# Questions and answers on a small binder for a RING-type protein from Cercospora

What is the target? It is a RING-type domain-containing protein from the fungus Cercospora, possibly one domain of it.

Target sequence: MFFGLKKKEEPQPLKCDICKTWQPFRRFPCARIPRKCREHLSRDNPFKDLVICKECLARKLEEQIEVKPPGRISCPICKCTWGPTDVLGCLGKDEEGRRRRREYDYKLYELKEQSSDGFRWAL

What is the starting point? It is a binder of 63 residues.

Starting design: VRIRDLSPEEFLERIAEDIEENPNVDERLFMDRLLGLMKPEDFEDPNSPLRRRAEEIYRKFFQ

Predicted complex (target, then binder):
Amino acid sequence: MFFGLKKKEEPQPLKCDICKTWQPFRRFPCARIPRKCREHLSRDNPFKDLVICKECLARKLEEQIEVKPPGRISCPICKCTWGPTDVLGCLGKDEEGRRRRREYDYKLYELKEQSSDGFRWAL
Amino acid sequence: VRIRDLSPEEFLERIAEDIEENPNVDERLFMDRLLGLMKPEDFEDPNSPLRRRAEEIYRKFFQ
């Protein structure tokens, strides 16, 4: 009846510290987190100080996208700057995630177009 | 023409131009951008013009 008999059982739910809800393990960040931020964001690290679900992470990134230049989007925990691959990978895959990705990409390409030399920093 | 006025097809061509200028662009970045451009209907229809063009670009740059 012990752990060896539950190979296909999903890991236990986690509680998000932002929205205060218990959610299935799959709703928490893992592979799409930048390597430098996995220690404090990944669901696979049980010693994190803050447990944040995918939706709350996406919303915190969206909040930045609304008010910051798209080259200044950062980890909500350590504040290191994230590149487009990191940001886009964390905005979600549902209809709301599709909208967030489009808005972010519009801002990125608008910024690129303003550069006289095709400024590559927006990538 | 403003970026926000581009059709999904036109924006996809701008993405392809960007990849050509930056050959080290991450394949994952391209796929994540497709998730913003393509509706579920486009993913489901193998004959969608947007999907077919996206597949052409993928094969050209990422194999």

How does it sit? The binder's first helix and the loop before it lie along a target helix that includes Asp105, Tyr106, Tyr109 and Glu113. Its second helix reaches the target's Arg32, Pro84, Leu88 and Arg101. Phe11 and Ile3 pack against the tyrosines, while Arg14, Asp18 and Arg33 form salt bridges with Glu113, Lys112 and Asp105.

How are the effects known? Structures and outcomes alike are computed, by comparing how a structure prediction model rates each interface; nothing here is measured.

## 1. Phe11 to Tyr, Arg14 to Asn, Gly36 to Ala

On the binder's first helix, Phe11 packs on the target's Asp105, Tyr106 and Tyr109, and Arg14 forms a salt bridge with Glu113. Gly36, on the second helix, only grazes three arginines. Does the variant with all three mutations gain or lose predicted affinity compared with the starting design?

It loses affinity, by a large predicted margin, and the starting design stays the best so far. The model no longer settles on one way for the binder to sit, so there are no new contacts to read. Asparagine cannot carry arginine's charge, but the three mutations came together and none can be blamed alone.

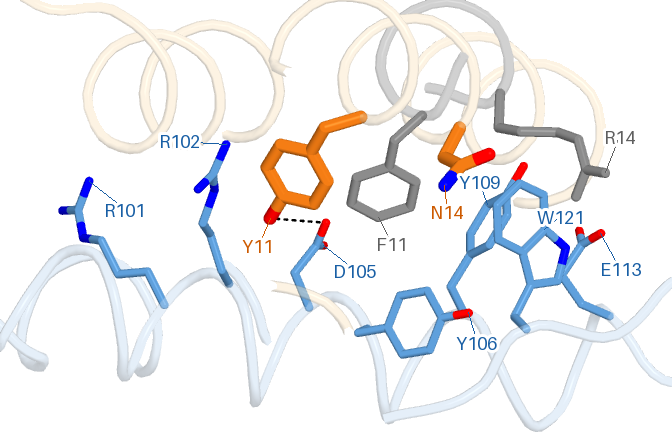
Close-up of Phe11 to Tyr and Arg14 to Asn, with old side chains gray, new ones orange and target residues, including Tyr109 and Glu113, blue. Only one of the repeated predictions is pictured each time, with dashes for its possible hydrogen bonds; the discussion ignores those that don't recur across predictions.

## 2. Pro8 to Asp, Glu17 to Gln, Arg28 to Gln

Pro8 and Glu17, on the first helix, have no steady contact with the target. Arg28, on the second, packs on the target's Thr85 and Arg32, with two positive charges close together. Do these mutations sacrifice predicted binding strength?

No, strength is predicted to improve, and all three are carried forward in the new best design. Asp8 forms a salt bridge with the target's Arg102, and Gln28 still packs on Arg32 without a charge of its own. Asp32 loses its contacts with Arg101. A likely reason for the gain is better-matched charge beside the target's arginines, though the mutations are not separated.

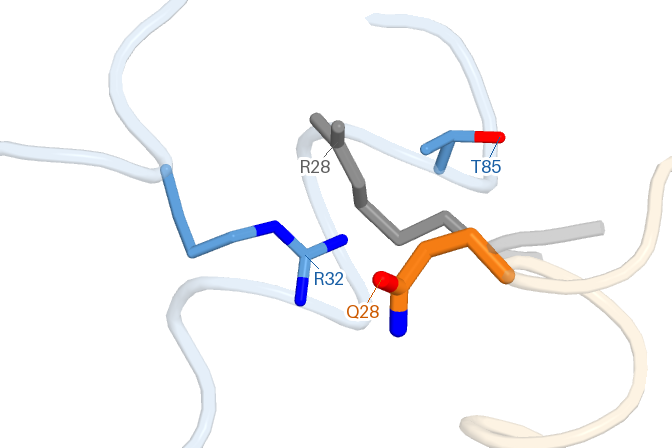
Close-up of Arg28 to Gln beside the target's Arg32 and Thr85.

## 3. Phe11 to Asn, Leu29 to Arg, Gly36 to Asn

Phe11 still packs on Asp105, Tyr106 and Tyr109. Leu29, on the second helix, packs on the target's Pro84, and Gly36 lies lightly against Arg98, Arg101 and Arg102. Does this variant retain less predicted affinity than the best design so far?

Yes, it is predicted to retain far less, and the best design is unchanged. The binder has no dependable placement in the model. Polar asparagine and charged arginine probably suit positions 11 and 29 poorly, since both had offered the target apolar surface.

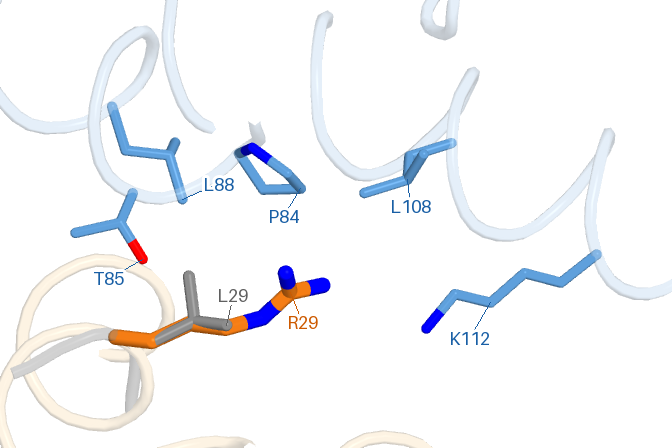
Close-up of Leu29 to Arg near the target's Pro84, Thr85 and Leu88, with the variant laid onto the earlier design's pose.

## 4. Ile3 to Val, Phe11 to Trp, Leu35 to Trp

Ile3, in the opening loop, packs on the target's Tyr106, Tyr109, Glu110 and Glu113. Phe11 sits beside it on the same tyrosines, and Leu35, on the second helix, packs on Arg101. With these mutations, does the design gain or lose predicted affinity against the best so far?

It loses affinity, and the predicted drop is large; the best design stays. No reliable arrangement of the two proteins emerges. Tryptophan is much bulkier than phenylalanine or leucine, so crowding is one possible cause, but the model gives no contacts to confirm it.

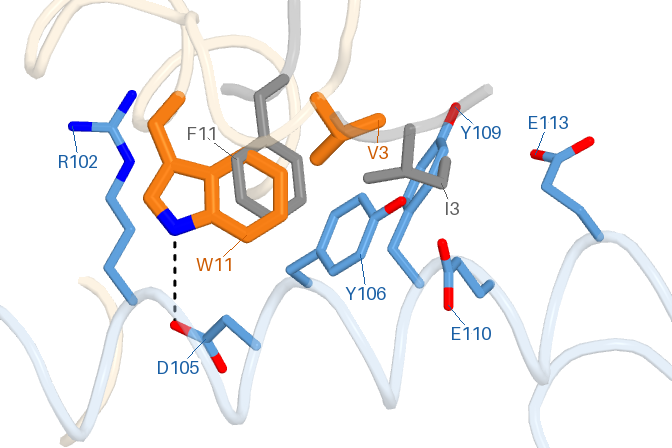
Close-up of Phe11 to Trp and Ile3 to Val around the target's Tyr106, Tyr109 and Glu113.

## 5. Ile3 to Ala, Phe11 to Tyr, Leu35 to Ala

The same three positions change again, starting from the same contacts: Ile3 and Phe11 on the tyrosines, Leu35 on Arg101. Is predicted binding strength sacrificed?

Yes, strength is predicted to fall, plainly though not drastically, and the mutations are dropped. This time the binder keeps a clear position. Tyr11 holds the old packing and adds hydrogen bonds to Asp105, and Asp18 reaches Trp121. Against that, Ala3 no longer packs on Glu113, Ala35 hardly meets the target, and Arg14 loses its salt bridge. The smaller alanines probably give up useful packing.

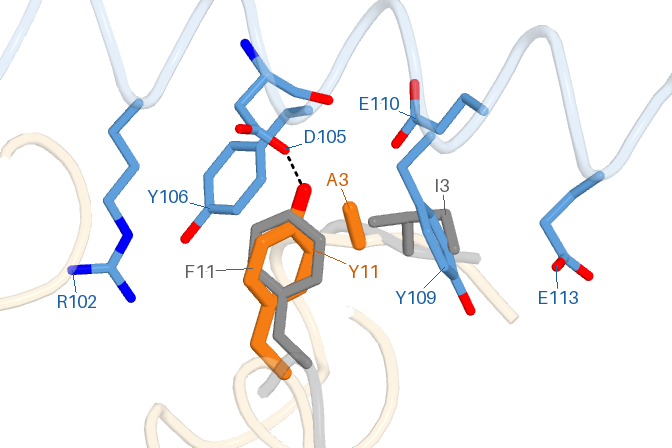
Close-up of Ile3 to Ala and Phe11 to Tyr around the target's Asp105, Tyr106 and Tyr109.

## 6. Asp32 to Tyr

Asp32, on the second helix, forms a salt bridge with the target's Arg32 and packs on Leu88. Does the design with this single mutation hold less predicted affinity than the best so far?

No, it is predicted to hold more, and Tyr32 is carried forward. The salt bridge goes, but the tyrosine makes a hydrogen bond to the target's Arg32 and packs on Arg32, Thr85, Leu88 and Gly89. With nothing else changed, the gain belongs to this mutation. The broad aromatic side chain probably earns more from this surface than the small charged one did.

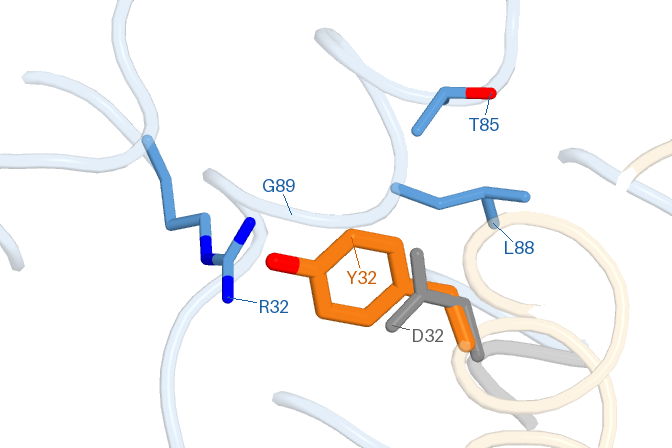
Close-up of Asp32 to Tyr with the target's Arg32, Thr85, Leu88 and Gly89.

## 7. Asp18 to Phe, Glu21 to Lys, Leu35 to Phe

Asp18, on the first helix, has a hydrogen bond to Tyr109 and a salt bridge with the target's Lys112, which Glu21 also pairs with. Leu35 packs on Arg101. Does this variant gain or lose predicted affinity relative to the best design so far?

It loses affinity, heavily by prediction, so the best design stands. The binder shifts to a different pose, where Phe18 packs on Tyr109 and Glu113 while Lys21 and Phe35 find no lasting partner. Both negative charges facing Lys112 are gone, which likely contributes.

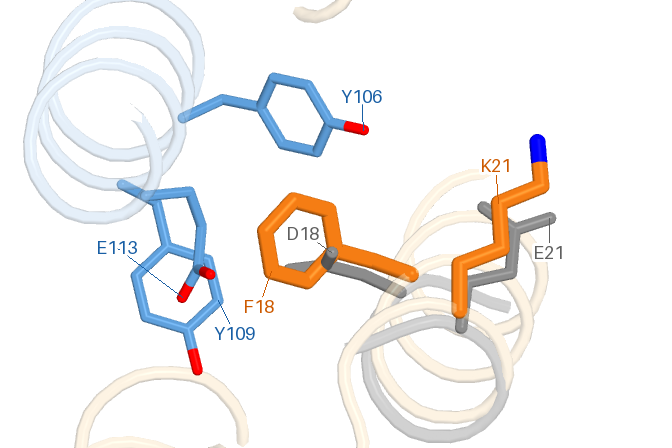
Close-up of Asp18 to Phe and Glu21 to Lys near the target's Tyr106, Tyr109 and Glu113, with the old binder laid onto the new pose.

## 8. Asp8 to Pro, Tyr32 to Asp, Lys39 to Pro

Asp8 forms its salt bridge with Arg102, and Tyr32 covers Arg32, Thr85, Leu88 and Gly89. Lys39, in the loop after the second helix, packs on the target's Arg98 despite the like charge. Do these mutations cost predicted binding strength?

Yes, some strength is predicted to be lost, and none of the three is kept. Pro8 and Pro39 make no steady contact. Asp32 regains salt bridges with Arg32 and Arg101 but packs only on Leu88. The lost aromatic packing at position 32 is a probable factor, in a result all three share.

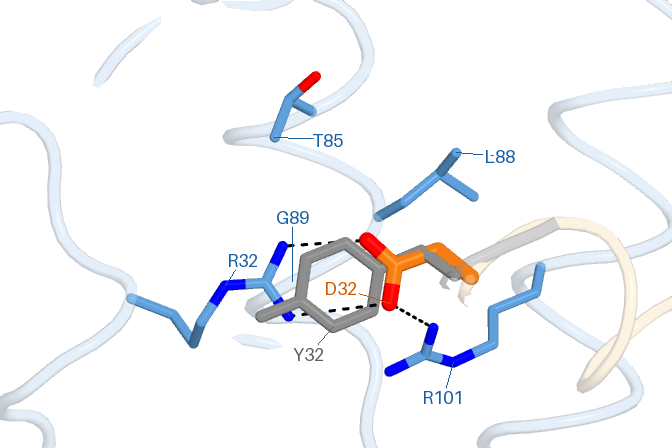
Close-up of Tyr32 to Asp with the target's Arg32, Thr85, Leu88, Gly89 and Arg101.

## 9. Arg33 to Ile, Gly36 to Gln, Met38 to Tyr

Arg33, on the second helix, forms a salt bridge with Asp105 and a hydrogen bond to Tyr109. Gly36 and Met38 touch the target's arginines only lightly. Does this variant retain less predicted affinity than the best design so far?

Yes, much less by prediction, and the best design does not change. The model cannot place the binder consistently. Isoleucine has no charge to offer Asp105, which may be part of the reason.

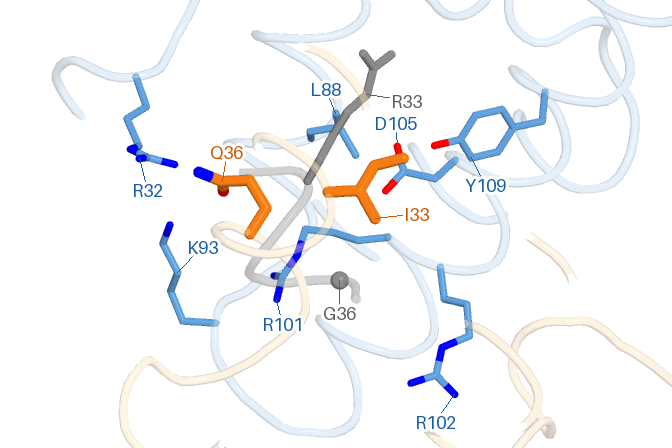
Close-up of Arg33 to Ile and Gly36 to Gln near the target's Arg102, Asp105 and Tyr109.

## 10. Arg14 to Val

Arg14 still pairs with the target's Glu113. Does replacing it alone gain or lose predicted affinity compared with the best design so far?

It loses affinity, with a large predicted drop, and arginine stays. The binder's position becomes uncertain. Valine cannot form the salt bridge, but the contacts do not show whether that accounts for so steep a fall.

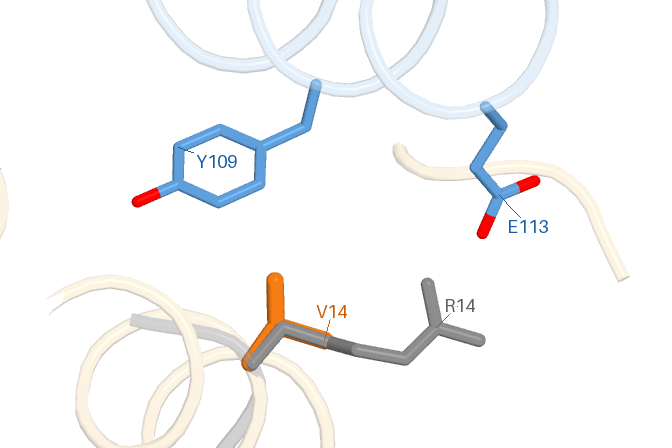
Close-up of Arg14 to Val beside the target's Tyr109 and Glu113, with the variant laid onto the earlier design's pose.

## 11. Arg14 to Met, Leu29 to Tyr, Lys39 to His

Arg14 pairs with Glu113, Leu29 packs on Pro84, and Lys39 lies along Arg98. Do the three mutations together sacrifice predicted binding strength?

Yes, a great deal of it is predicted to go, and the best design is kept. Again the model finds no trustworthy pose. Without contacts to compare, the cause cannot be assigned to any one position.

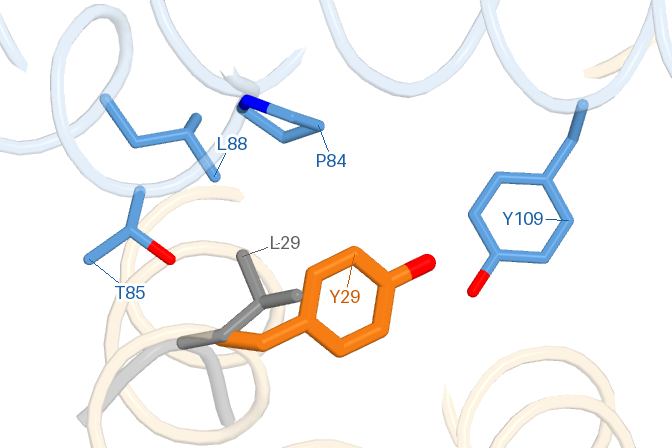
Close-up of Leu29 to Tyr near the target's Pro84, Thr85 and Leu88, with the variant laid onto the earlier design's pose.

## 12. Asp18 to Tyr, Leu37 to Ile, Met38 to Phe

Asp18 keeps its hydrogen bond to Tyr109 and its salt bridge with Lys112. Leu37 and Met38, around the end of the second helix, contribute only faint contacts. Does this variant retain less predicted affinity than the best design so far?

Yes, far less is predicted to remain, and the mutations are discarded. The binder's placement is lost. Tyrosine lacks the negative charge that faces Lys112, a plausible part of the problem.

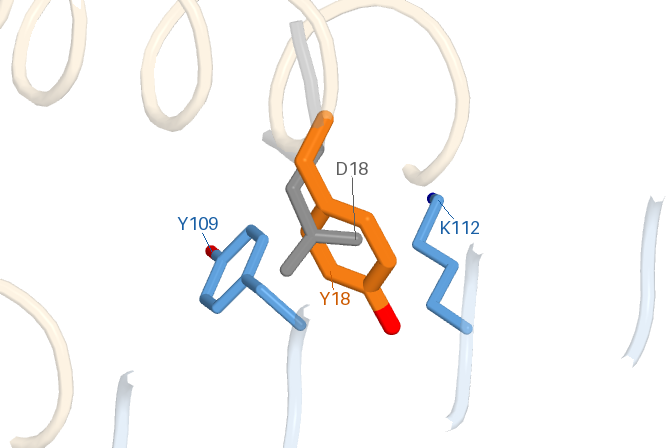
Close-up of Asp18 to Tyr beside the target's Tyr109 and Lys112, with the variant laid onto the earlier design's pose.

## 13. Ile15 to Met

Ile15, on the first helix, packs on the target's Tyr109. Does this lone mutation gain or lose predicted affinity against the best design so far?

It loses affinity, and by a wide predicted margin, so isoleucine stays. The binder takes up a different pose in which Met15 has only a slight brush with Tyr106. Both side chains are apolar, and the contacts do not explain why the exchange matters so much.

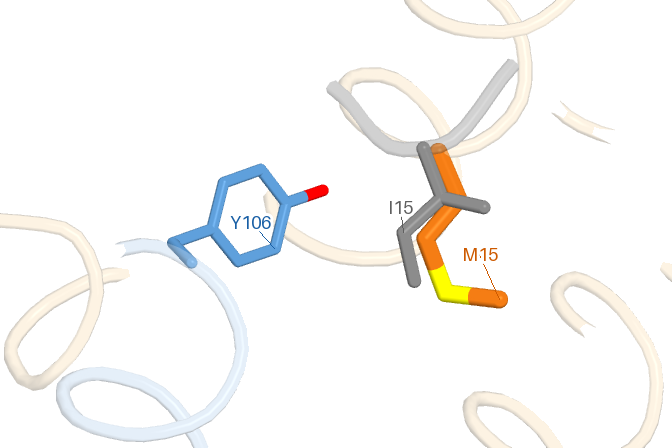
Close-up of Ile15 to Met near the target's Tyr106, with the old binder laid onto the new pose.

## 14. Val1 to Gln, Arg14 to Val, Ser48 to Asn

Arg14 to Val returns, now with two partners. Val1 and Ser48 are loop residues with no steady target contact, and Arg14 has its salt bridge with Glu113. Is predicted binding strength sacrificed?

No, strength is predicted to improve, and all three mutations join the best design. Val14 packs on the target's Tyr109, Trp121 and Leu123, while Ile3 reaches Trp121 and Leu6 reaches Leu123. This new apolar packing probably helps. Yet Val14 alone fared badly, and Gln1 and Asn48 touch nothing steadily, so the contacts do not explain why the combination succeeds.

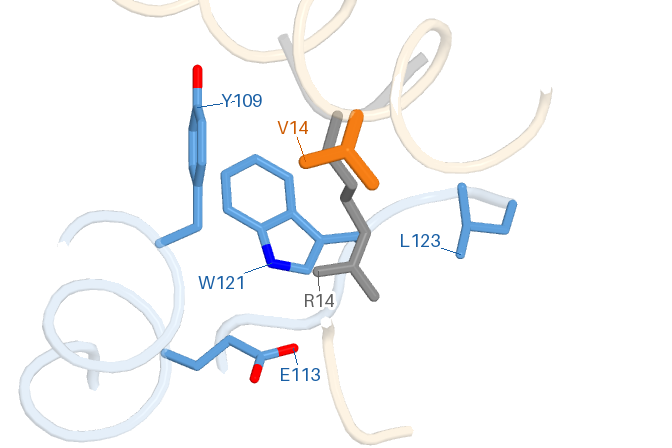
Close-up of Arg14 to Val with the target's Tyr109, Glu113, Trp121 and Leu123.

## 15. Asp18 to Glu, Glu21 to Gln, Met38 to Tyr

Asp18 now packs on Trp121 as well as Tyr109, and keeps its salt bridge with Lys112. Glu21 and Met38 contribute little. Does this variant retain less predicted affinity than the best design so far?

Yes, it is predicted to retain far less, and the best design holds. Gln21 gains a hydrogen bond to Tyr109 and Tyr38 packs on Arg102, but Ile3 and Ile15 lose packing. Glu18 has the same charge as aspartate on a longer side chain, and ends up near the target's Asp105, where like charges probably repel.

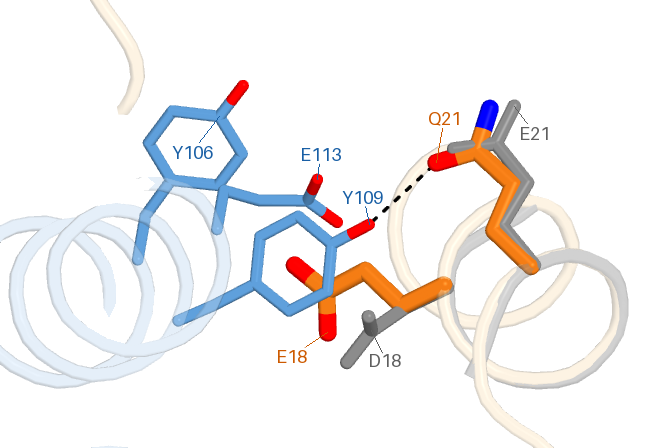
Close-up of Asp18 to Glu and Glu21 to Gln near the target's Tyr106, Tyr109 and Glu113, with the old binder laid onto the new pose.

## 16. Val14 to Thr

Val14 packs on Tyr109, Trp121 and Leu123. Does exchanging it for threonine, with nothing else altered, gain or lose predicted affinity compared with the best design so far?

It loses affinity, a plain predicted loss, and valine stays. Thr14 packs only on Tyr109, and Ile3, Leu6 and Gln17 also lose contacts with Trp121 or Leu123. Threonine is close to valine in size but more polar, which likely suits this apolar patch less.

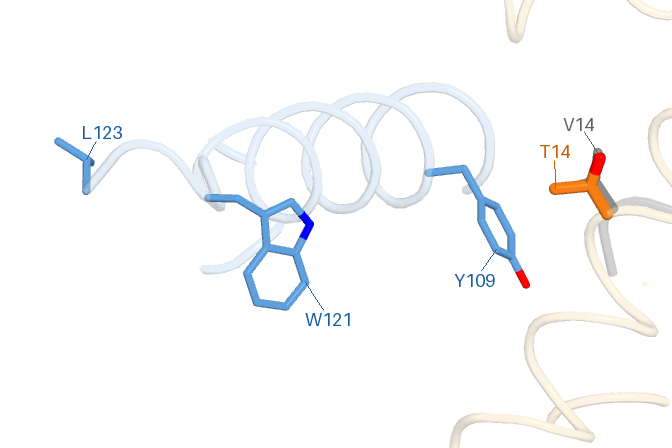
Close-up of Val14 to Thr with the target's Tyr109, Trp121 and Leu123.

## 17. Arg4 to Lys, Gln17 to Lys, Gly36 to Ser

Arg4, in the opening loop, forms salt bridges with the target's Glu103 and Glu110. Gln17 packs on Trp121 and Ala122 and hydrogen-bonds to the backbone of Ala122, while Gly36 makes a backbone hydrogen bond to Arg102. Do these mutations sacrifice predicted binding strength?

Yes, severely by prediction, and none is kept. No stable placement is predicted. Lys4 keeps the positive charge, so charge alone does not explain the loss, and the three changes cannot be told apart.

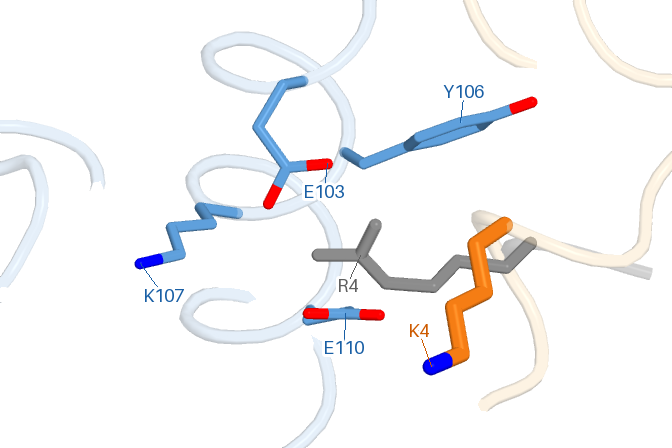
Close-up of Arg4 to Lys near the target's Glu103, Tyr106 and Glu110, with the variant laid onto the earlier design's pose.

## 18. Gln1 to Thr, Leu6 to Lys, Lys39 to Tyr

Gln1 touches nothing steadily, Leu6 packs on the target's Leu123, and Lys39 packs on Arg98. Does this variant retain less predicted affinity than the best design so far?

Yes, far less is predicted, and the best design remains as it was. The model gives no dependable pose. A charged lysine in place of Leu6, against an apolar leucine, is a likely weakness.

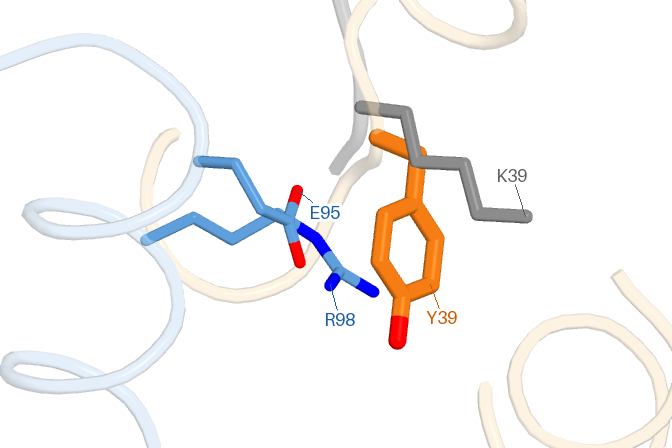
Close-up of Lys39 to Tyr near the target's Glu95 and Arg98, with the variant laid onto the earlier design's pose.

## Which design is best overall?

It is the one carrying Val1 to Gln, Pro8 to Asp, Arg14 to Val, Glu17 to Gln, Arg28 to Gln, Asp32 to Tyr and Ser48 to Asn. Its predicted gain over the starting design is large.

Final design: QRIRDLSDEEFLEVIAQDIEENPNVDEQLFMYRLLGLMKPEDFEDPNNPLRRRAEEIYRKFFQ

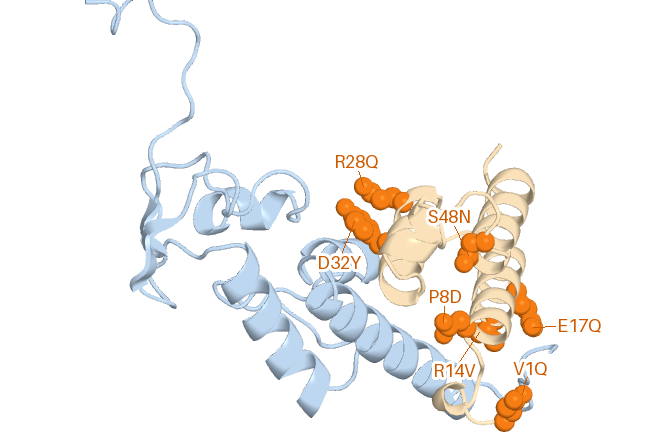
The whole final complex, with the target pale blue, the binder pale orange and the side chains that differ from the start shown as orange spheres.

## What does this target want from a binder?

Which positions carry the interface? In the predictions, the first helix and its leading loop do much of the work. They favor apolar side chains at 3, 6, 11 and 15, facing Tyr106, Tyr109 and Leu123. Only Ile15 was tested alone; even methionine is predicted to cost a lot there.

Where does charge belong? The predictions favor a negative charge at 18, facing Lys112, and aspartate over the longer glutamate. They also favor Asp8 near Arg102, Arg4 near Glu103 and Glu110, and Arg33 near Asp105. Each of these was tested only alongside other mutations, so the support is suggestive.

What suits the second helix? Tyrosine at 32 has the clearest support, since it was predicted to help on its own. Leu29 and Gly36 are best left alone: every replacement tried came in a losing combination, though none was tested singly.

What should be avoided? Polar threonine at 14 is disfavored once valine packs near Trp121 and Leu123. Valine there is no safe move by itself, however: it is predicted to fail alone and succeed only in company, for reasons the contacts leave open.